Biochemist: The target is the ethanolamine utilization protein EutQ: MTGVTVTKPSYSAAEDRDFGPAKIEHRTAGTALSKLGTYFMVFQEDFYSDPWQLQYEESIFVIKGQLRIREGDKVTVGDPGDLVVLPKGVIVEYGGDIGTEVVLSITPVNWRDEI

The starting design is an antibody Fv: VH: DVQLQESGPSLVKPSQTLSLTCSVTGDLGKVLFLSWIRKFPGNRLEYMGYVLVLGTTSYNPSLKSRISITRDTSKNQYYLDLNSVTTEDTATYYCANRTGAYWGQGTLVTVSA VL: DIVLTQSPATLSVTPGNSVSLSCRASQSVGSELHWYQQKSHESPRLLIKYAKRRMSGIPSRFRGRGRGTRFRLSINSVETEDFGMYFCQQTKEFPRTFGGGTKLEIK

Predicted complex (target, then binder):
Amino acid sequence: MTGVTVTKPSYSAAEDRDFGPAKIEHRTAGTALSKLGTYFMVFQEDFYSDPWQLQYEESIFVIKGQLRIREGDKVTVGDPGDLVVLPKGVIVEYGGDIGTEVVLSITPVNWRDEI
Amino acid sequence: DVQLQESGPSLVKPSQTLSLTCSVTGDLGKVLFLSWIRKFPGNRLEYMGYVLVLGTTSYNPSLKSRISITRDTSKNQYYLDLNSVTTEDTATYYCANRTGAYWGQGTLVTVSA
Amino acid sequence: DIVLTQSPATLSVTPGNSVSLSCRASQSVGSELHWYQQKSHESPRLLIKYAKRRMSGIPSRFRGRGRGTRFRLSINSVETEDFGMYFCQQTKEFPRTFGGGTKLEIK
């Protein structure tokens, strides 16, 4: 795991998991990256995740569809080509139209080790 | 599991402040928002507002400046204050989490002279 | 505020029969319509979130459907434990609002 590498969509049932209304894949798992984690999400249902308080900084690039990030009563919309940025500590719910695809990155990816 | 429980007086006189406490025990991570809801005689429910665990609040405009929702994180307690009450504020008061999965038992508050 | 209108106000049913409860919103709430049950002397209990998603532990005889402004809650083969009040709630816009309720009672 050295140098420049490429990860490809696996869509493995053993490694994929649900995140609220979406399937999520950790696309940098097993790579040489130690701080940055990158995930791909596909929204499969039309509801919002439960509230989550971010333990990390996050950015989300919208590939297609429409992402909706709800923060209390405020909804921030991401259309294709948009970058949505989420500071550490915000409390949000994740939603989007069925078929919405996004790529998100977090830092630090090992945030669970610090809590 | 999370448990929510309301406490406070059951009788308040008109023009006074109604003050209630919601105590939270168990898995505190499941309560990032604490909401207050009331049920009037005749089964009408009203969402009063919420406070985030970090202190930010949002209130139903119908209650204007009469309402205050606060918290004490060291005690895992959340508070409702409703000023200048009238008999129309007689209701059963509940605290609940954001998703509605956890509710307190409710406490009836009667506003009467 | 988004007004939710529930009908009928009261529904009398013999156990074993099926019923359907209606909730209509004054403007679209998408799928952000939720159903609560409240029995006498109890707190509201969330049955169905987001129009059709049953909460854990809710029997399959409870089914929700709808989107936008028109929603229904069906209860197939009503059991004696199902009698009580049913409320719809929207979370699309603040303040969250509830319908006026439907009382399900024994015939």

How does it sit?

Structural biologist: All structures and outcomes here are computed, not measured. Numbering runs sequentially along each chain. Heavy-chain L32, F33 and L52 cover a nonpolar patch around the target's P51 and I91, while heavy-chain Y50 and S58 hydrogen-bond to its D73. Light-chain K49, R53 and R67 pair with the target's acidic D50, E45 and D46, and light-chain Y50 rests against its F47 and Y48.

Biochemist: What does the first round, heavy-chain A101Y in CDR-H3, do?

Structural biologist: The calculation is indifferent to it. Alanine has no steady contact, whereas tyrosine reaches the target's D50 and hydrogen-bonds to it. However, heavy-chain S58 loses its bond to D73, which may offset the gain. Alanine stays.

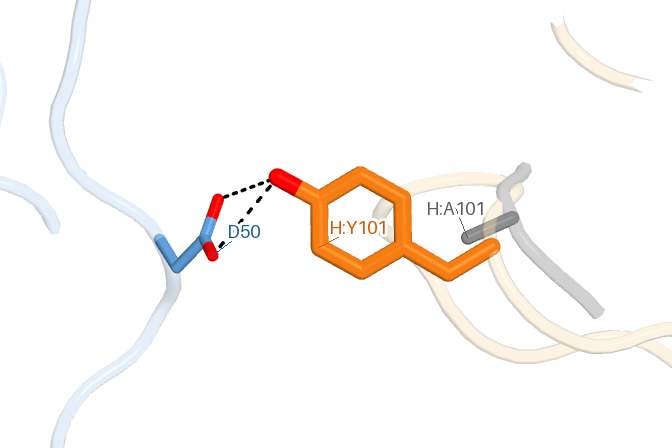
Heavy-chain A101Y beside the target's D50, with the old side chain gray, the new one orange and target residues blue. Only one of the repeated predictions is pictured each time, with dashes for its possible hydrogen bonds; some don't hold up in repeat predictions, and the text doesn't count them.

Biochemist: And heavy-chain L54F, in CDR-H2?

Structural biologist: It is neither favored nor disfavored. Leucine only grazes the target's Q53 and G89. Phenylalanine reaches I91, but heavy-chain L52 lets go of that residue, so one greasy contact seems to replace another. The change is dropped.

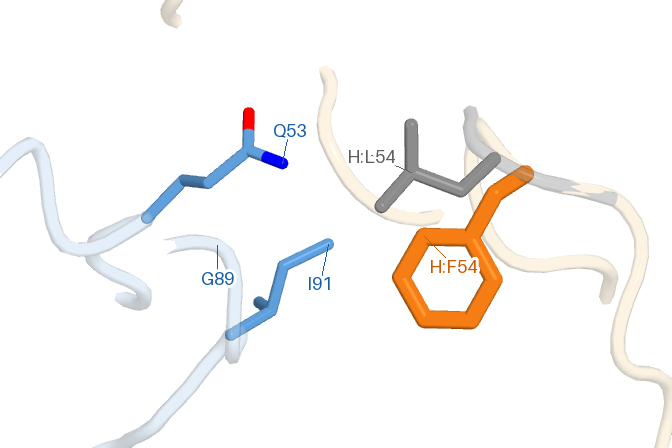
Heavy-chain L54F with the target's Q53, G89 and I91.

Biochemist: What about heavy-chain F33I in CDR-H1, with light-chain R53L in CDR-L2 and T91A in CDR-L3?

Structural biologist: They come out about level and are not kept. Isoleucine holds the target's P51 and I91 but misses G72. Leucine still meets F47 but cannot form the salt bridge to E45, and alanine loses the backbone hydrogen bond to R70. Light-chain S31 adds a bond to D46, possibly compensating.

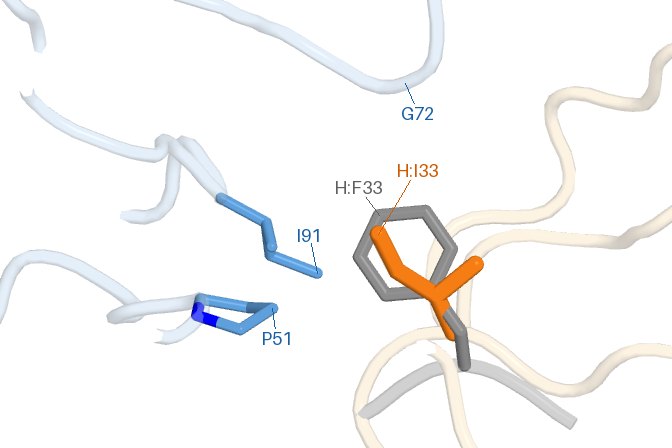
Heavy-chain F33I with the target's P51, G72 and I91.

Biochemist: Next come heavy-chain L32F in CDR-H1, light-chain S31R in CDR-L1 and light-chain Y50V in CDR-L2.

Structural biologist: That set is strongly disfavored by the calculation, and is discarded. No reliable placement emerges. In the working design, the leucine nestles against the target's P51, W52 and I91, the serine bonds to the D46 backbone, and the tyrosine contacts F47, Y48 and R70. Crowding or lost aromatic contact could be responsible, but no single change can be blamed.

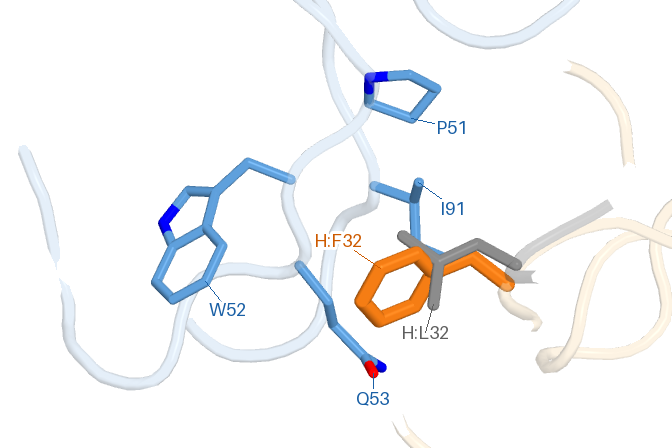
Heavy-chain L32F with the target's P51, W52, Q53 and I91.

Biochemist: What happens with light-chain S31D alone?

Structural biologist: The calculation disfavors it heavily, so serine stays. The antibody's position becomes uncertain. Serine's small, neutral side chain sits by the target's D46, and an aspartate there would plausibly be repelled.

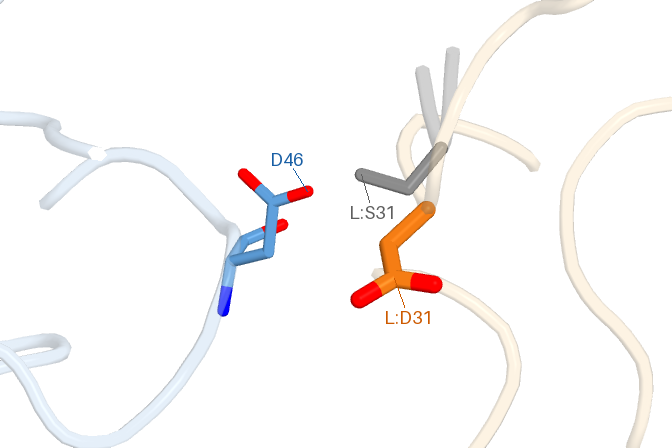
Light-chain S31D beside the target's D46.

Biochemist: And heavy-chain T99R, in CDR-H3?

Structural biologist: It too is strongly disfavored and set aside. Threonine just brushes the target's D50 and P51, yet with arginine no dependable pose appears. Despite the nearby acid, there may be too little room for so long a side chain.

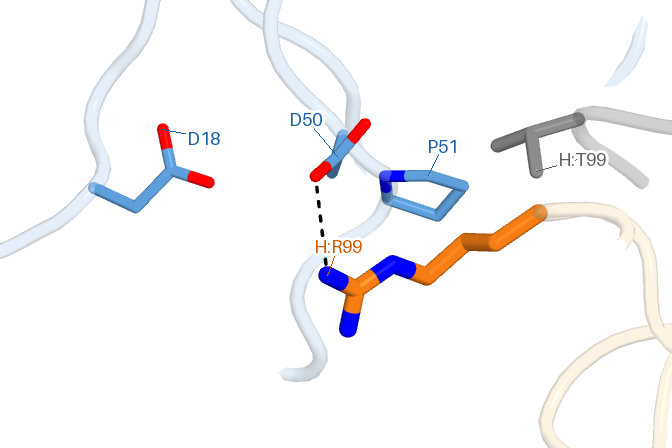
Heavy-chain T99R with the target's D18, D50 and P51.

Biochemist: How does light-chain T91Q fare?

Structural biologist: The calculation has no real preference, and threonine remains. Glutamine loses the backbone hydrogen bond to the target's R70, but light-chain R96 also stops sitting close to that arginine. A lost bond and a relieved repulsion may cancel.

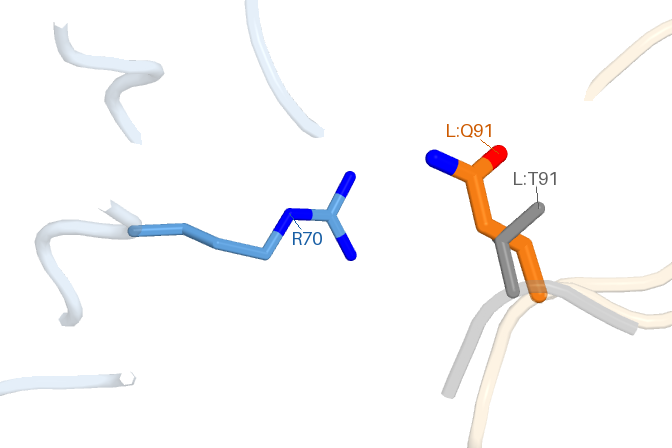
Light-chain T91Q beside the target's R70.

Biochemist: What about heavy-chain F33N?

Structural biologist: It is disfavored by a wide margin and goes no further. Phenylalanine spans the target's P51, G72 and I91, while the asparagine variant finds no convincing pose. Since isoleucine is tolerated in the earlier combination, I infer that this position needs nonpolar bulk.

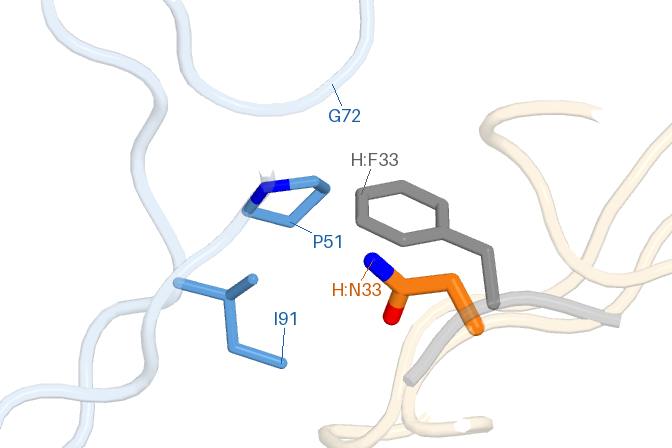
Heavy-chain F33N with the target's P51, G72 and I91.

Biochemist: And light-chain G30R, in CDR-L1?

Structural biologist: This is favored by the calculation and enters the working design. Glycine has no steady contact. Arginine lands near the target's R68, a like charge, so the contacts do not explain the gain. General attraction to this largely acidic surface is one possibility.

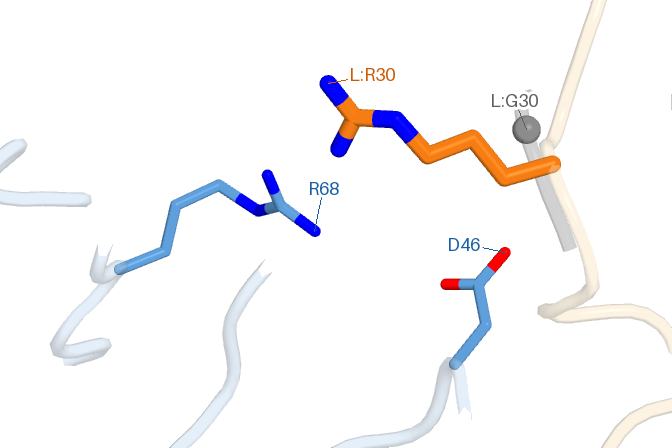
Light-chain G30R with the target's D46 and R68.

Biochemist: What does light-chain E32L do in the same loop?

Structural biologist: The calculation strongly disfavors it, and glutamate stays. Glutamate lies against the target's Y48 and forms a salt bridge with R70, whereas the leucine variant cannot be placed with confidence. Leucine might suit the ring, but offers the charge no partner.

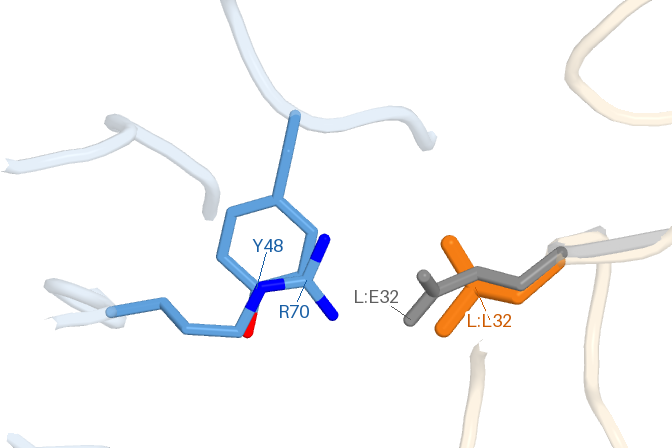
Light-chain E32L, laid onto the earlier design's pose, with the target's Y48 and R70.

Biochemist: And heavy-chain F33Y?

Structural biologist: Tyrosine is favored and carried forward. Its ring keeps the contacts with the target's P51, G72 and I91, and it adds a hydrogen bond to the G72 backbone. Heavy-chain R98 no longer presses against G72, but keeping the nonpolar surface while adding a polar anchor probably outweighs that.

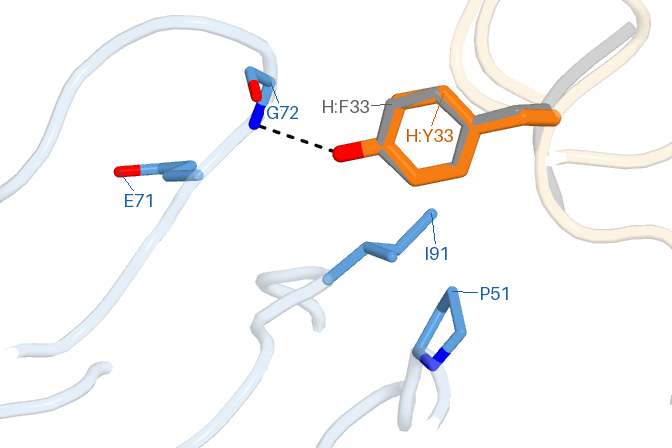
Heavy-chain F33Y with the target's P51, E71, G72 and I91.

Biochemist: What comes of heavy-chain R98Q, in CDR-H3?

Structural biologist: It is disfavored by the calculation, so arginine remains. Glutamine still touches the target's P51 but gives up the salt bridge to E93 and the hydrogen bond to the G72 backbone. Those apparently matter more than arginine's awkward closeness to R70.

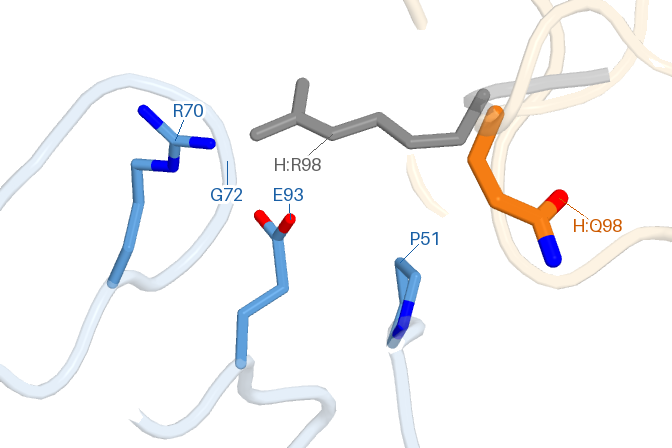
Heavy-chain R98Q with the target's P51, R70, G72 and E93.

Biochemist: Now heavy-chain L32W and R98E, together with light-chain T91D?

Structural biologist: The combination is sharply disfavored and is dropped. Aspartate gains a salt bridge to the target's R70, and light-chain R96 gains one to D73. But glutamate loses the links to E93 and G72, and tryptophan loses W52. Heavy-chain Y33 also comes away from P51 and I91, and L52 from I91. The new charge pairs seem unable to cover these losses, though the blame cannot be divided.

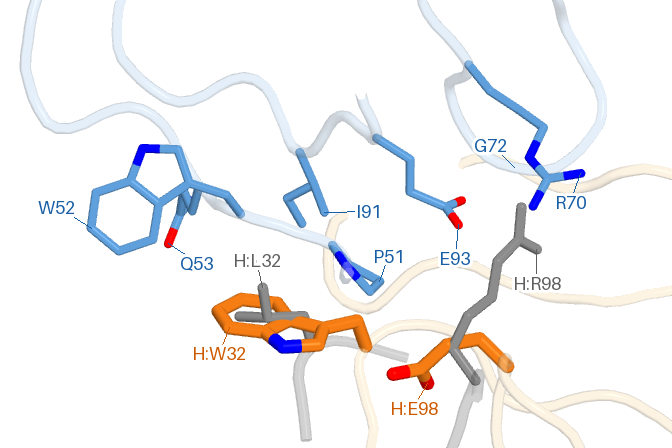
Heavy-chain L32W and R98E with the target's P51, W52, Q53, R70, G72, I91 and E93.

Biochemist: What about heavy-chain L54N and A101Y with light-chain F94S, in CDR-L3?

Structural biologist: Together they are favored by the calculation, and all join the working design. Asparagine gives up the contact leucine by now makes with the target's I91. Tyrosine again hydrogen-bonds to D50, and serine touches D73 as phenylalanine did, perhaps as a better neighbor for an acid. A101Y alone is neutral in the starting design, so no one change earns the credit.

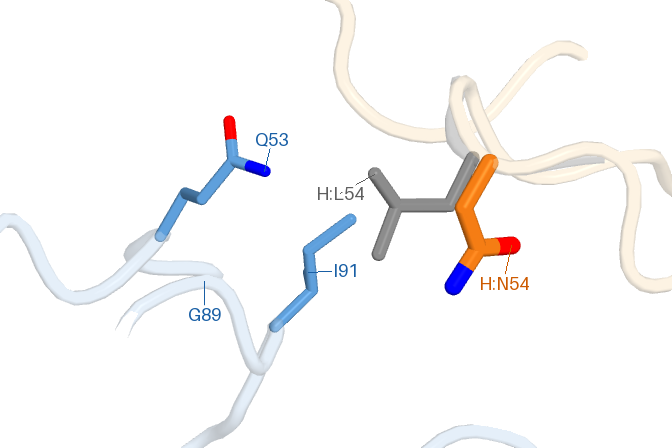
Heavy-chain L54N with the target's Q53, G89 and I91.

Biochemist: And light-chain Y50R?

Structural biologist: The calculation rates it about even, so tyrosine stays. Tyrosine lies against the target's F47 and Y48. Arginine keeps F47, bonds to the Y48 backbone and forms a salt bridge with D50. Meanwhile light-chain E32 loses its bridge to R70, so this looks like a trade.

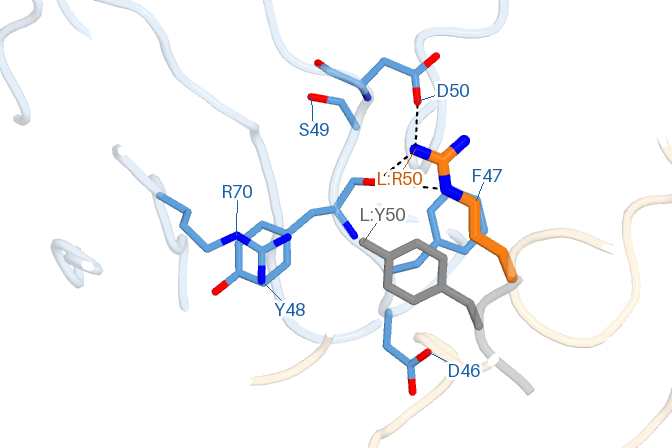
Light-chain Y50R with the target's D46, F47, Y48, S49, D50 and R70.

Biochemist: Which design comes out best overall?

Structural biologist: The one carrying heavy-chain F33Y, L54N and A101Y with light-chain G30R and F94S: VH: DVQLQESGPSLVKPSQTLSLTCSVTGDLGKVLYLSWIRKFPGNRLEYMGYVLVNGTTSYNPSLKSRISITRDTSKNQYYLDLNSVTTEDTATYYCANRTGYYWGQGTLVTVSA VL: DIVLTQSPATLSVTPGNSVSLSCRASQSVRSELHWYQQKSHESPRLLIKYAKRRMSGIPSRFRGRGRGTRFRLSINSVETEDFGMYFCQQTKESPRTFGGGTKLEIK

It is strongly favored over the start, with a confidently predicted interface. In this model light-chain R30 also forms a salt bridge with the target's D97, which may help explain its benefit.

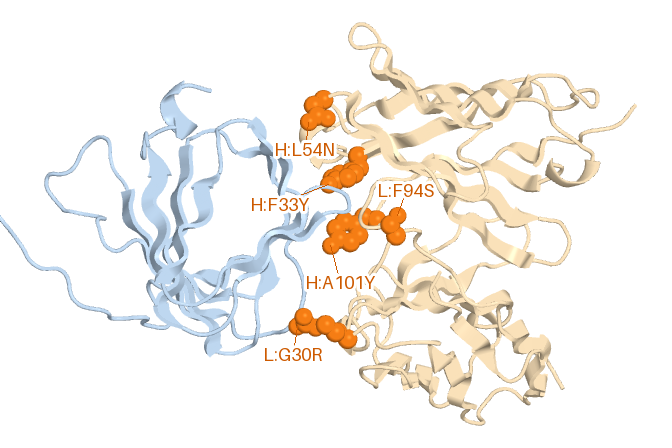
The whole final complex, with the target pale blue, the binder pale orange and side chains that differ from the start as orange spheres.

Biochemist: So what does this target want from a binder?

Structural biologist: The predictions favor nonpolar cover for its P51 and I91, from leucine at heavy-chain 32 and a ring at heavy-chain 33, preferably tyrosine, which also bonds to G72. They favor matched charges, with heavy-chain R98 facing the target's E93 and light-chain E32 facing its R70, plus arginine at light-chain 30. Hydroxyl groups at heavy-chain 50, 58 and 101 meet the target's D73 and D50, and either tyrosine or arginine at light-chain 50 can lie against its F47.

They argue against an acid at light-chain 31, asparagine at heavy-chain 33, arginine at heavy-chain 99, and removing the charge from heavy-chain 98 or light-chain 32. Larger rings at heavy-chain 32 appear only in disfavored combinations, so they remain suspect. A new contact brings little predicted benefit when it displaces an existing one.